# Shaping a nanobody against a DUF4144 protein

The target is a DUF4144 family protein from an unclassified Pseudoalteromonas.

Target sequence: MAKKPYPRLLVLDQSIEFIDSEETFNDSLHGLDEATKRDTFYILEDGQCFDLAGNKVTTLGMAELTALVQQQLIAEGQCCVSKLQLQDVSQAFSLLSEWA

Starting nanobody, numbered sequentially along the chain: QVQLQESGGGLVQAGSSLRLACAATGSFSSILTSGWYRQAPGKQRGMVAIINSGGRTKYADSVKGRFTISRDNAKNTVYLQMNSLKPEDTATYYCHAKALVESGNPIILEHYWGQGTQVTVSS

Predicted complex (target, then binder):
Amino acid sequence: MAKKPYPRLLVLDQSIEFIDSEETFNDSLHGLDEATKRDTFYILEDGQCFDLAGNKVTTLGMAELTALVQQQLIAEGQCCVSKLQLQDVSQAFSLLSEWA
Amino acid sequence: QVQLQESGGGLVQAGSSLRLACAATGSFSSILTSGWYRQAPGKQRGMVAIINSGGRTKYADSVKGRFTISRDNAKNTVYLQMNSLKPEDTATYYCHAKALVESGNPIILEHYWGQGTQVTVSS
Repeated sequence: MAKKPYPRLLVLDQSIEFIDSEETFNDSLHGLDEATKRDTFYILEDGQCFDLAGNKVTTLGMAELTALVQQQLIAEGQCCVSKLQLQDVSQAFSLLSEWA
Repeated sequence: QVQLQESGGGLVQAGSSLRLACAATGSFSSILTSGWYRQAPGKQRGMVAIINSGGRTKYADSVKGRFTISRDNAKNTVYLQMNSLKPEDTATYYCHAKALVESGNPIILEHYWGQGTQVTVSS
């Protein structure tokens, strides 16, 4: 029953963020209204997606995940990511993680 | 292909400073994260300092307040300023970069490591 809970990717307001702890997860959700929280979900390392209540939701396709990751990298100051295409979910984790 | 070239290591006395540099050259679209890792004899390689493309930094607890990582995006170079060096800082220091490279289409993620530079701090 227990799944490895971190790291995870938080999908919020058409953005995606690498989250490595429950503290960081809760900080990212602080102050959001309930409508926004209803549309928020997170992705585990195996690709399964969950809403904030912990209910399993439809998984993202690679095209959608790629677009989110591209947008986040652009927001972080990268300019040349239009050719990026994800092959799997683990690449999204690797791209957004700060670690080696 | 990306190459990381390290410089600035050496033998110094405790309390001294050193500045390491790591220059990235070759074919890449961007450097996402760069950092310094070190390995002392009999130890596993460990993170010393990392810096992401937006300038956010993280440090190992043992070097906080003494070491500063910085980058010069125009030169694709990351620096580690090491102050108040201690004998326990003795190690081989390795530069790391996580980079997006063109290997045809699409752009791919690669990790690169330097060959290491020795830092030795005598008492």

Every structure and change in binding described here is a computed prediction, not a measurement.

## The loops facing target Q78 and V81

Trial 1. Binder S53, in CDR2, hydrogen-bonds to target Q78, while L100, in CDR3, grazes target V81, L84 and L95. What follows from S53→N with L100→E?

Result: By the model, the variant is less likely to bind, so the starting design remains the reference, the best so far. No reliable pose emerges. A carboxylate may be unwelcome among those hydrophobic target residues.

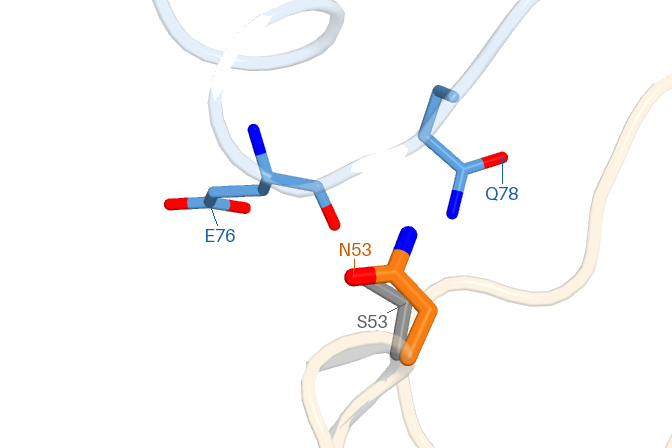
S53→N overlaid on the reference pose near target E76 and Q78, with the old side chain gray, the new one orange and target residues blue. Each close-up shows one of several predicted models, with close polar atoms joined by dashes; only those that persist from model to model count as bonds in the text.

Trial 2. Binder H96, in CDR3, rests against target A100. What if H96→K accompanies S53→R, replacing the serine bonded to target Q78?

Result: The model rates binding less likely and cannot place the binder with confidence. Two long, positive side chains may be hard to accommodate, though either could be responsible.

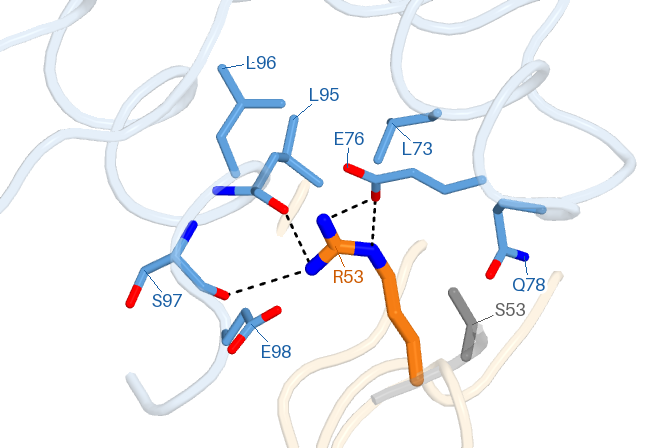
S53→R, with target residues including E76, Q78 and E98.

Trial 3. Binder I31, in CDR1, brushes target Q78, and L100 lies at the edge of target V81, L84 and L95. How does I31→A with L100→F fare?

Result: This pair is predicted to be less likely to bind. Phenylalanine keeps the hydrophobic character but may be too bulky; without a dependable pose, that remains a guess.

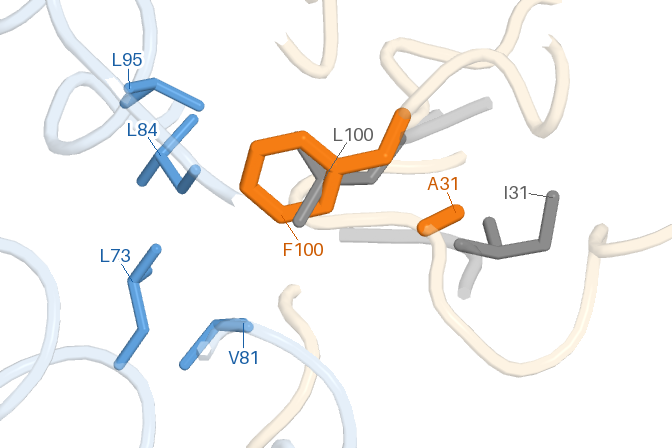
L100→F and I31→A overlaid on the reference pose, with target L73, V81, L84 and L95.

Trial 4. Binder I107, in CDR3, leans on target K83. What happens when I107→D is paired with S53→N, at the hydrogen bond to target Q78?

Result: Binding is more likely, by the model, and this becomes the reference. Binder N53 lies against target Q78 and bonds to the C79 backbone, while D107 keeps its contact with target K83 and adds a backbone-to-backbone hydrogen bond. The pose shifts: binder N52 meets target Q78 and W99, and binder Y37 leaves target A100. Asparagine's longer reach may help, as may an acid beside a lysine. Since trial 1 also contains N53, the accompanying mutation evidently matters.

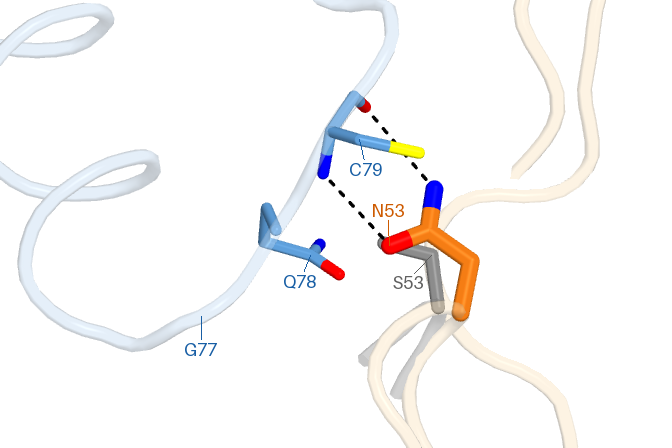
S53→N with target G77, Q78 and C79, the old binder overlaid on the new pose.

Trial 5. Binder L32, in CDR1, now touches target V81 and bonds through its backbone to Q78. Binder K58, in CDR2, bonds to the target's E98 backbone and lies along W99. What do L32→R and K58→R do?

Result: The model finds the variant far less likely to bind, with no trustworthy pose. Placing a charge against target V81 is a plausible cost, although the bulkier tip of binder R58 could contribute.

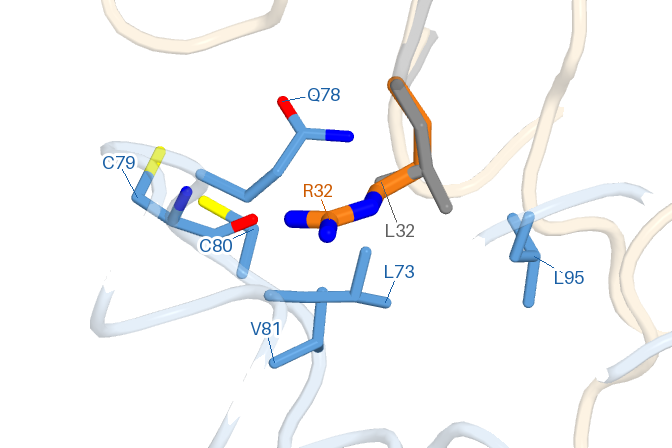
L32→R overlaid on the reference pose, with target residues including Q78, V81 and L95.

Trial 6. Suppose the leucine against target V81 is shortened, L32→V, and the CDR2 threonine skimming target W99 turns acidic, T57→E. Which way does the prediction move?

Result: The design is less likely to bind, by the model, and its placement is uncertain. Valine may fall short of target V81, but the added charge is also a suspect.

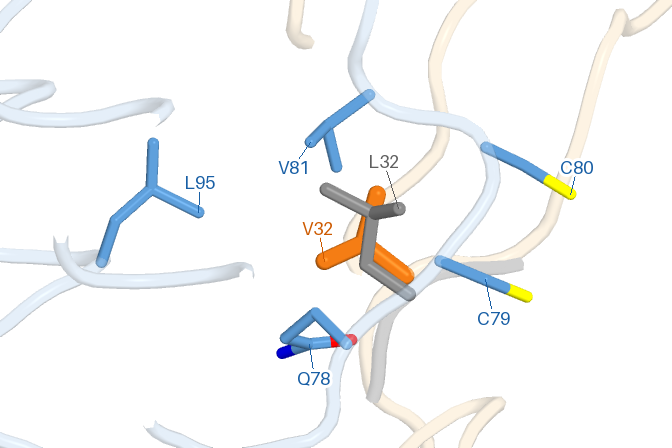
L32→V, with target residues including Q78, V81 and L95.

## CDR3 along the target's loop and helix

Trial 7. In CDR3, binder K98 forms a salt bridge with target E98 and hydrogen-bonds to S94, whereas binder V101 has no lasting target contact. What comes of K98→Q with V101→I?

Result: The model judges this more likely to bind, and both mutations carry forward. Binder Q98 only grazes target S94, L95 and E98, and I101 still has no steady partner. Binder Y37 now bonds to target E98, while binder T33 switches from E98 to Q78. This rearrangement may outweigh the lost salt bridge, but neither mutation can be credited alone.

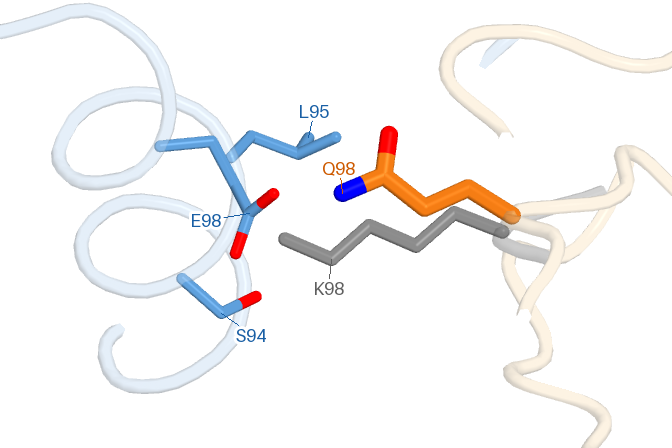
K98→Q beside target S94, L95 and E98.

Trial 8. Binder P106, in CDR3, sits against target Q85. How much does P106→V matter on its own?

Result: The variant is far more likely to bind, by the model, and becomes the reference. V106 touches the same target Q85, so contacts do not explain the gain. Valine restores a backbone NH and favors an extended chain, which may help neighboring D107 pair with the target's backbone.

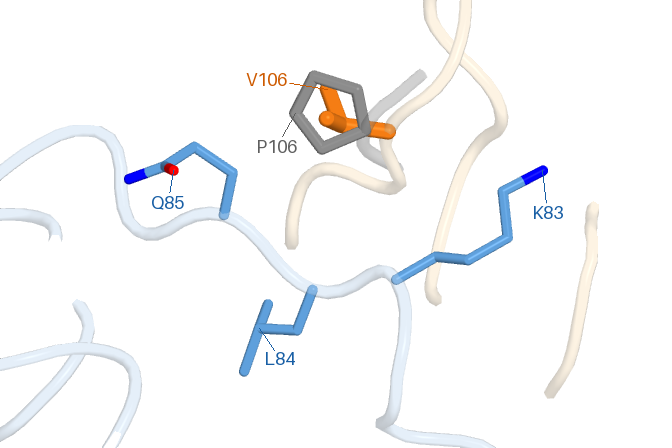
P106→V beside target K83, L84 and Q85.

Trial 9. Binder I50, in CDR2, contacts target E98 and W99. Binder L109, in CDR3, nestles against target Q91 and L95, its backbone bonding to Q91. What about I50→V with L109→R?

Result: Binding becomes far less likely in the model. R109 adds a hydrogen bond to target S94, but binder H111 loses its own, and target E98 loses both its contact with binder position 50 and its bond to Y37. A shortened side chain there, or a charge beside target L95, could explain the drop.

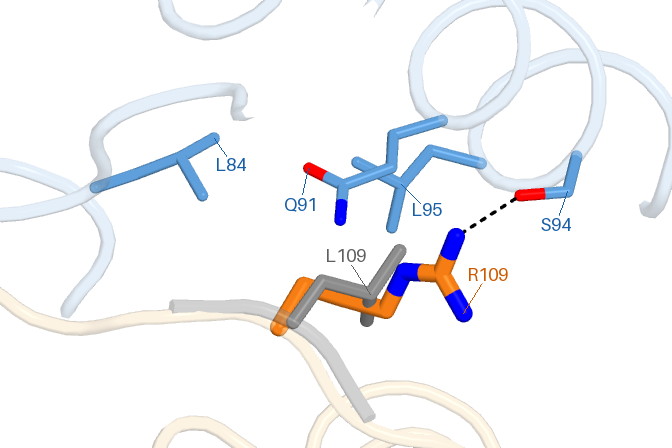
L109→R among target L84, Q91, S94 and L95.

Trial 10. What if that leucine on target Q91 and L95 becomes aromatic, L109→F, while T57→A trims the binder's faint contact with target W99?

Result: By the model, the variant is about as likely to bind, and the reference stays. F109 keeps leucine's contacts and adds target S94; A57 still skims target W99. Position 109 seems to tolerate a larger hydrophobic group.

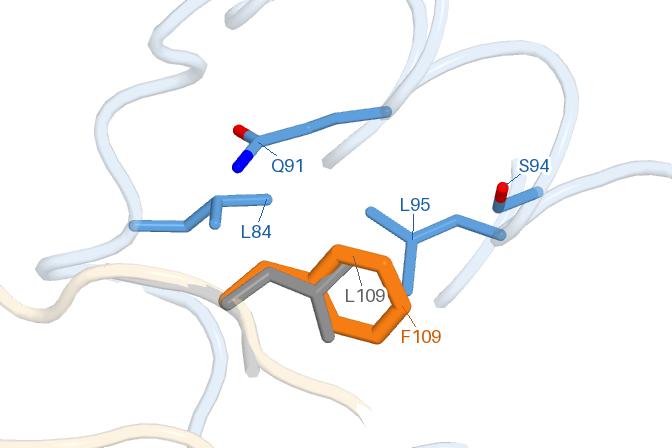
L109→F among target L84, Q91, S94 and L95.

Trial 11. Binder L100 now lightly touches target C80, V81 and L84. What does L100→R do alone?

Result: It leaves the design far less likely to bind, by the model. Arginine reaches target C80 and bonds to its backbone, but binder L32 loses target V81 and binder N53 loses a hydrogen bond to target Q78. With trials 1 and 3, this suggests a site that accepts neither charge nor extra bulk.

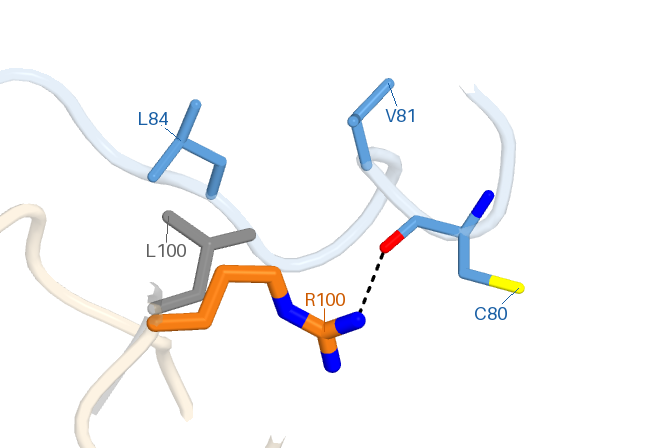
L100→R beside target C80, V81 and L84.

## Around target Q78, W99 and the neighboring surface

Trial 12. In CDR2, binder I50 presses on target E98 and W99, and G54 just reaches target G77. How do I50→E and G54→Y play out?

Result: The model makes this variant far less likely to bind. Y54 settles against target G77 and Q78, but E50 retains only target W99, and binder T33 and Y37 lose their hydrogen bonds to the target. Repulsion between binder E50 and target E98 is one reasonable explanation.

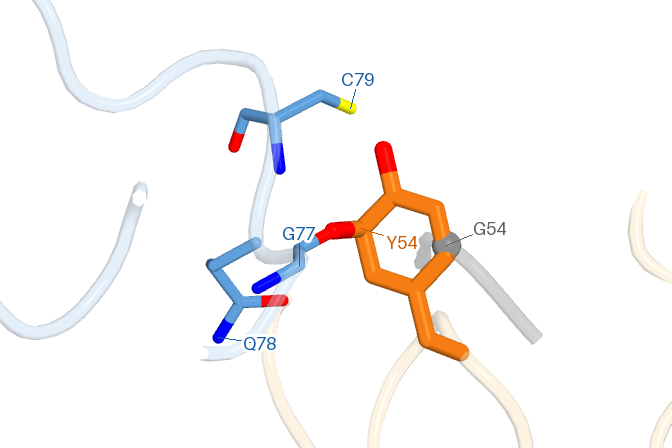
G54→Y beside target G77, Q78 and C79.

Trial 13. Binder L32 touches target V81, and I108, in CDR3, touches target Q87. What is the effect of two aromatic rings, L32→F and I108→Y?

Result: Binding is predicted to be less likely. F32 adds target Q78 and L95, and Y108 adds target Q85, yet binder T33 gives up target Q78 and W99 for E98. The extra surface may come at the price of displacing a well-placed neighbor.

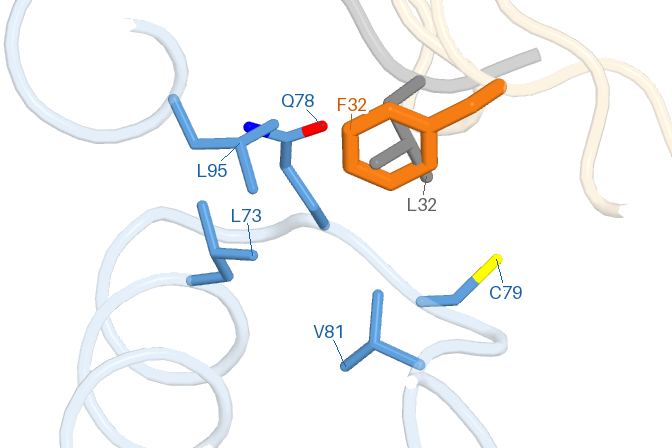
L32→F, with target residues including Q78, V81 and L95.

Trial 14. Binder Q98 brushes target S94, L95 and E98, while D107 leans on target K83 and pairs with the backbone of K83 and Q85. Where do Q98→I and D107→S lead?

Result: They give a design far less likely to bind, by the model. I98 meets target L95 and S107 keeps the backbone pairing, but binder L32 loses target V81, and T33 its bonds to target Q78 and W99. Either losing the acid near target K83 or disturbing CDR1 with isoleucine could be the cause.

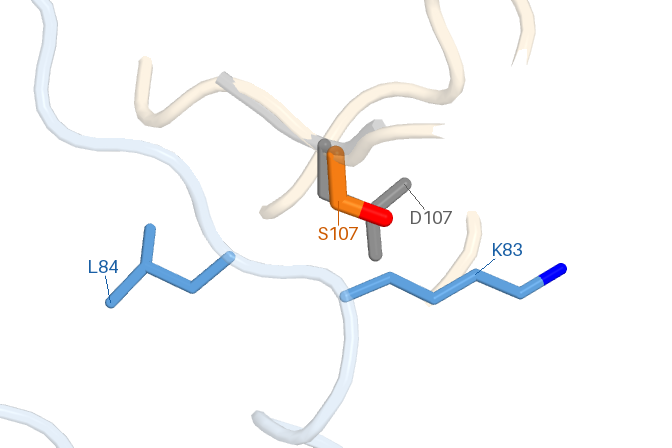
D107→S beside target K83 and L84.

Trial 15. Binder N53 hydrogen-bonds to target Q78 and the C79 backbone, and R56, also in CDR2, lies on target W99. What do you expect from N53→K with R56→N?

Result: The model considers the pair less likely to bind. N56 keeps target W99 and bonds to the E76 backbone. K53 touches target C79 and C80, but of the old hydrogen bonds only the one from its backbone to Q78 survives. As in trial 2, a long positive side chain may suit this spot poorly.

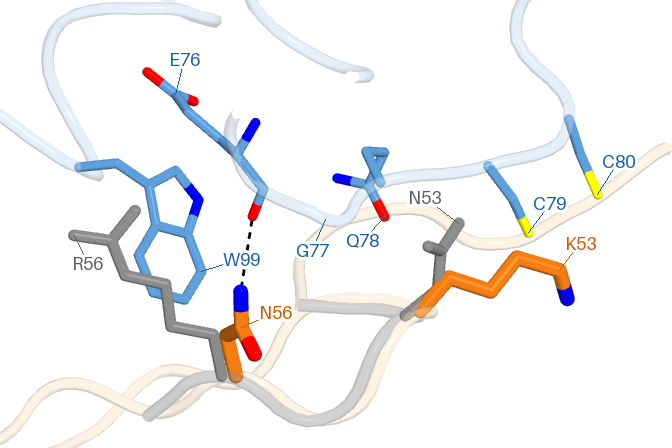
N53→K and R56→N, with target residues including E76, Q78, C79 and W99.

Trial 16. With binder L32 on target V81 and binder R56 on target W99, how does L32→H with R56→A compare?

Result: It is far less likely to bind, by the model. A56 still contacts target W99, but H32 scarcely reaches target Q78 and V81, and binder T33, N52 and N53 all lose hydrogen bonding. Histidine may fit less well than leucine, though removing the arginine could matter too.

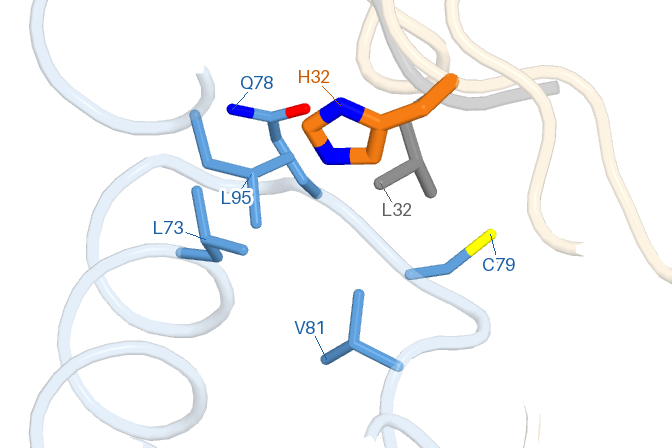
L32→H, with target residues including Q78, V81 and L95.

Trial 17. Binder T33, in CDR1, hydrogen-bonds to target Q78 and W99. Binder K58 flanks target W99 and bonds to the backbone of E98 and A100. What follows from T33→I with K58→Y?

Result: Binding is less likely, according to the model. I33 contacts target L95 and W99 but lacks threonine's hydroxyl and its bonds. Y58 keeps target W99 and A100 while losing E98. Added hydrophobic contact apparently does not repay the lost polar ones.

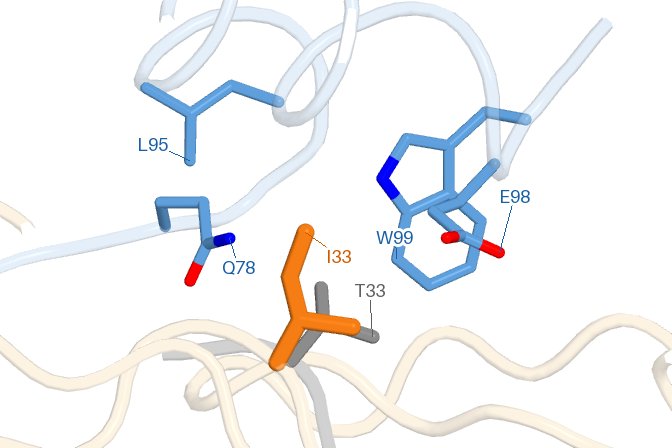
T33→I among target Q78, L95, E98 and W99.

## The whole interface

The best design is the reference from trial 8, carrying S53→N, K98→Q, V101→I, P106→V and I107→D. By the model, it is far more likely to bind than the start, and its interface is predicted with confidence.

Final sequence: QVQLQESGGGLVQAGSSLRLACAATGSFSSILTSGWYRQAPGKQRGMVAIINNGGRTKYADSVKGRFTISRDNAKNTVYLQMNSLKPEDTATYYCHAQALIESGNVDILEHYWGQGTQVTVSS

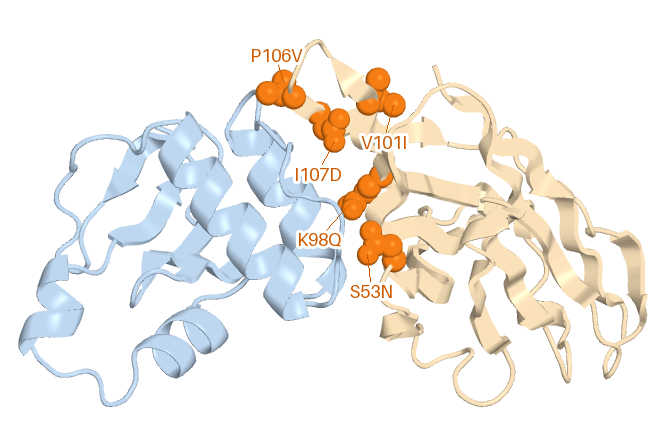
The final complex, with the target pale blue, the binder pale orange and side chains that differ from the start as orange spheres.

What does this target want? Around its Q78, the predictions favor compact hydrogen-bonding side chains: binder T33, N52 and N53. Target W99 is flanked by hydrophobic I50 and the long side chains of R56 and K58, while framework Y37 bonds to target E98, with neutral binder Q98 nearby.

In CDR3, they favor valine over proline at 106, the only gain isolated to one mutation. Next to it, binder D107 pairs with the target's backbone at K83 and Q85, and position 109 offers leucine or phenylalanine to target Q91 and L95. Near target V81, leucine remains the preferred choice at binder 32 and 100.

The predictions disfavor arginine at binder 100. More tentatively, since these mutations come in pairs, they disfavor replacing L32 or I50, long positive side chains at 53 or 109, and new contacts won at the expense of T33's hydrogen bonds to target Q78 and W99.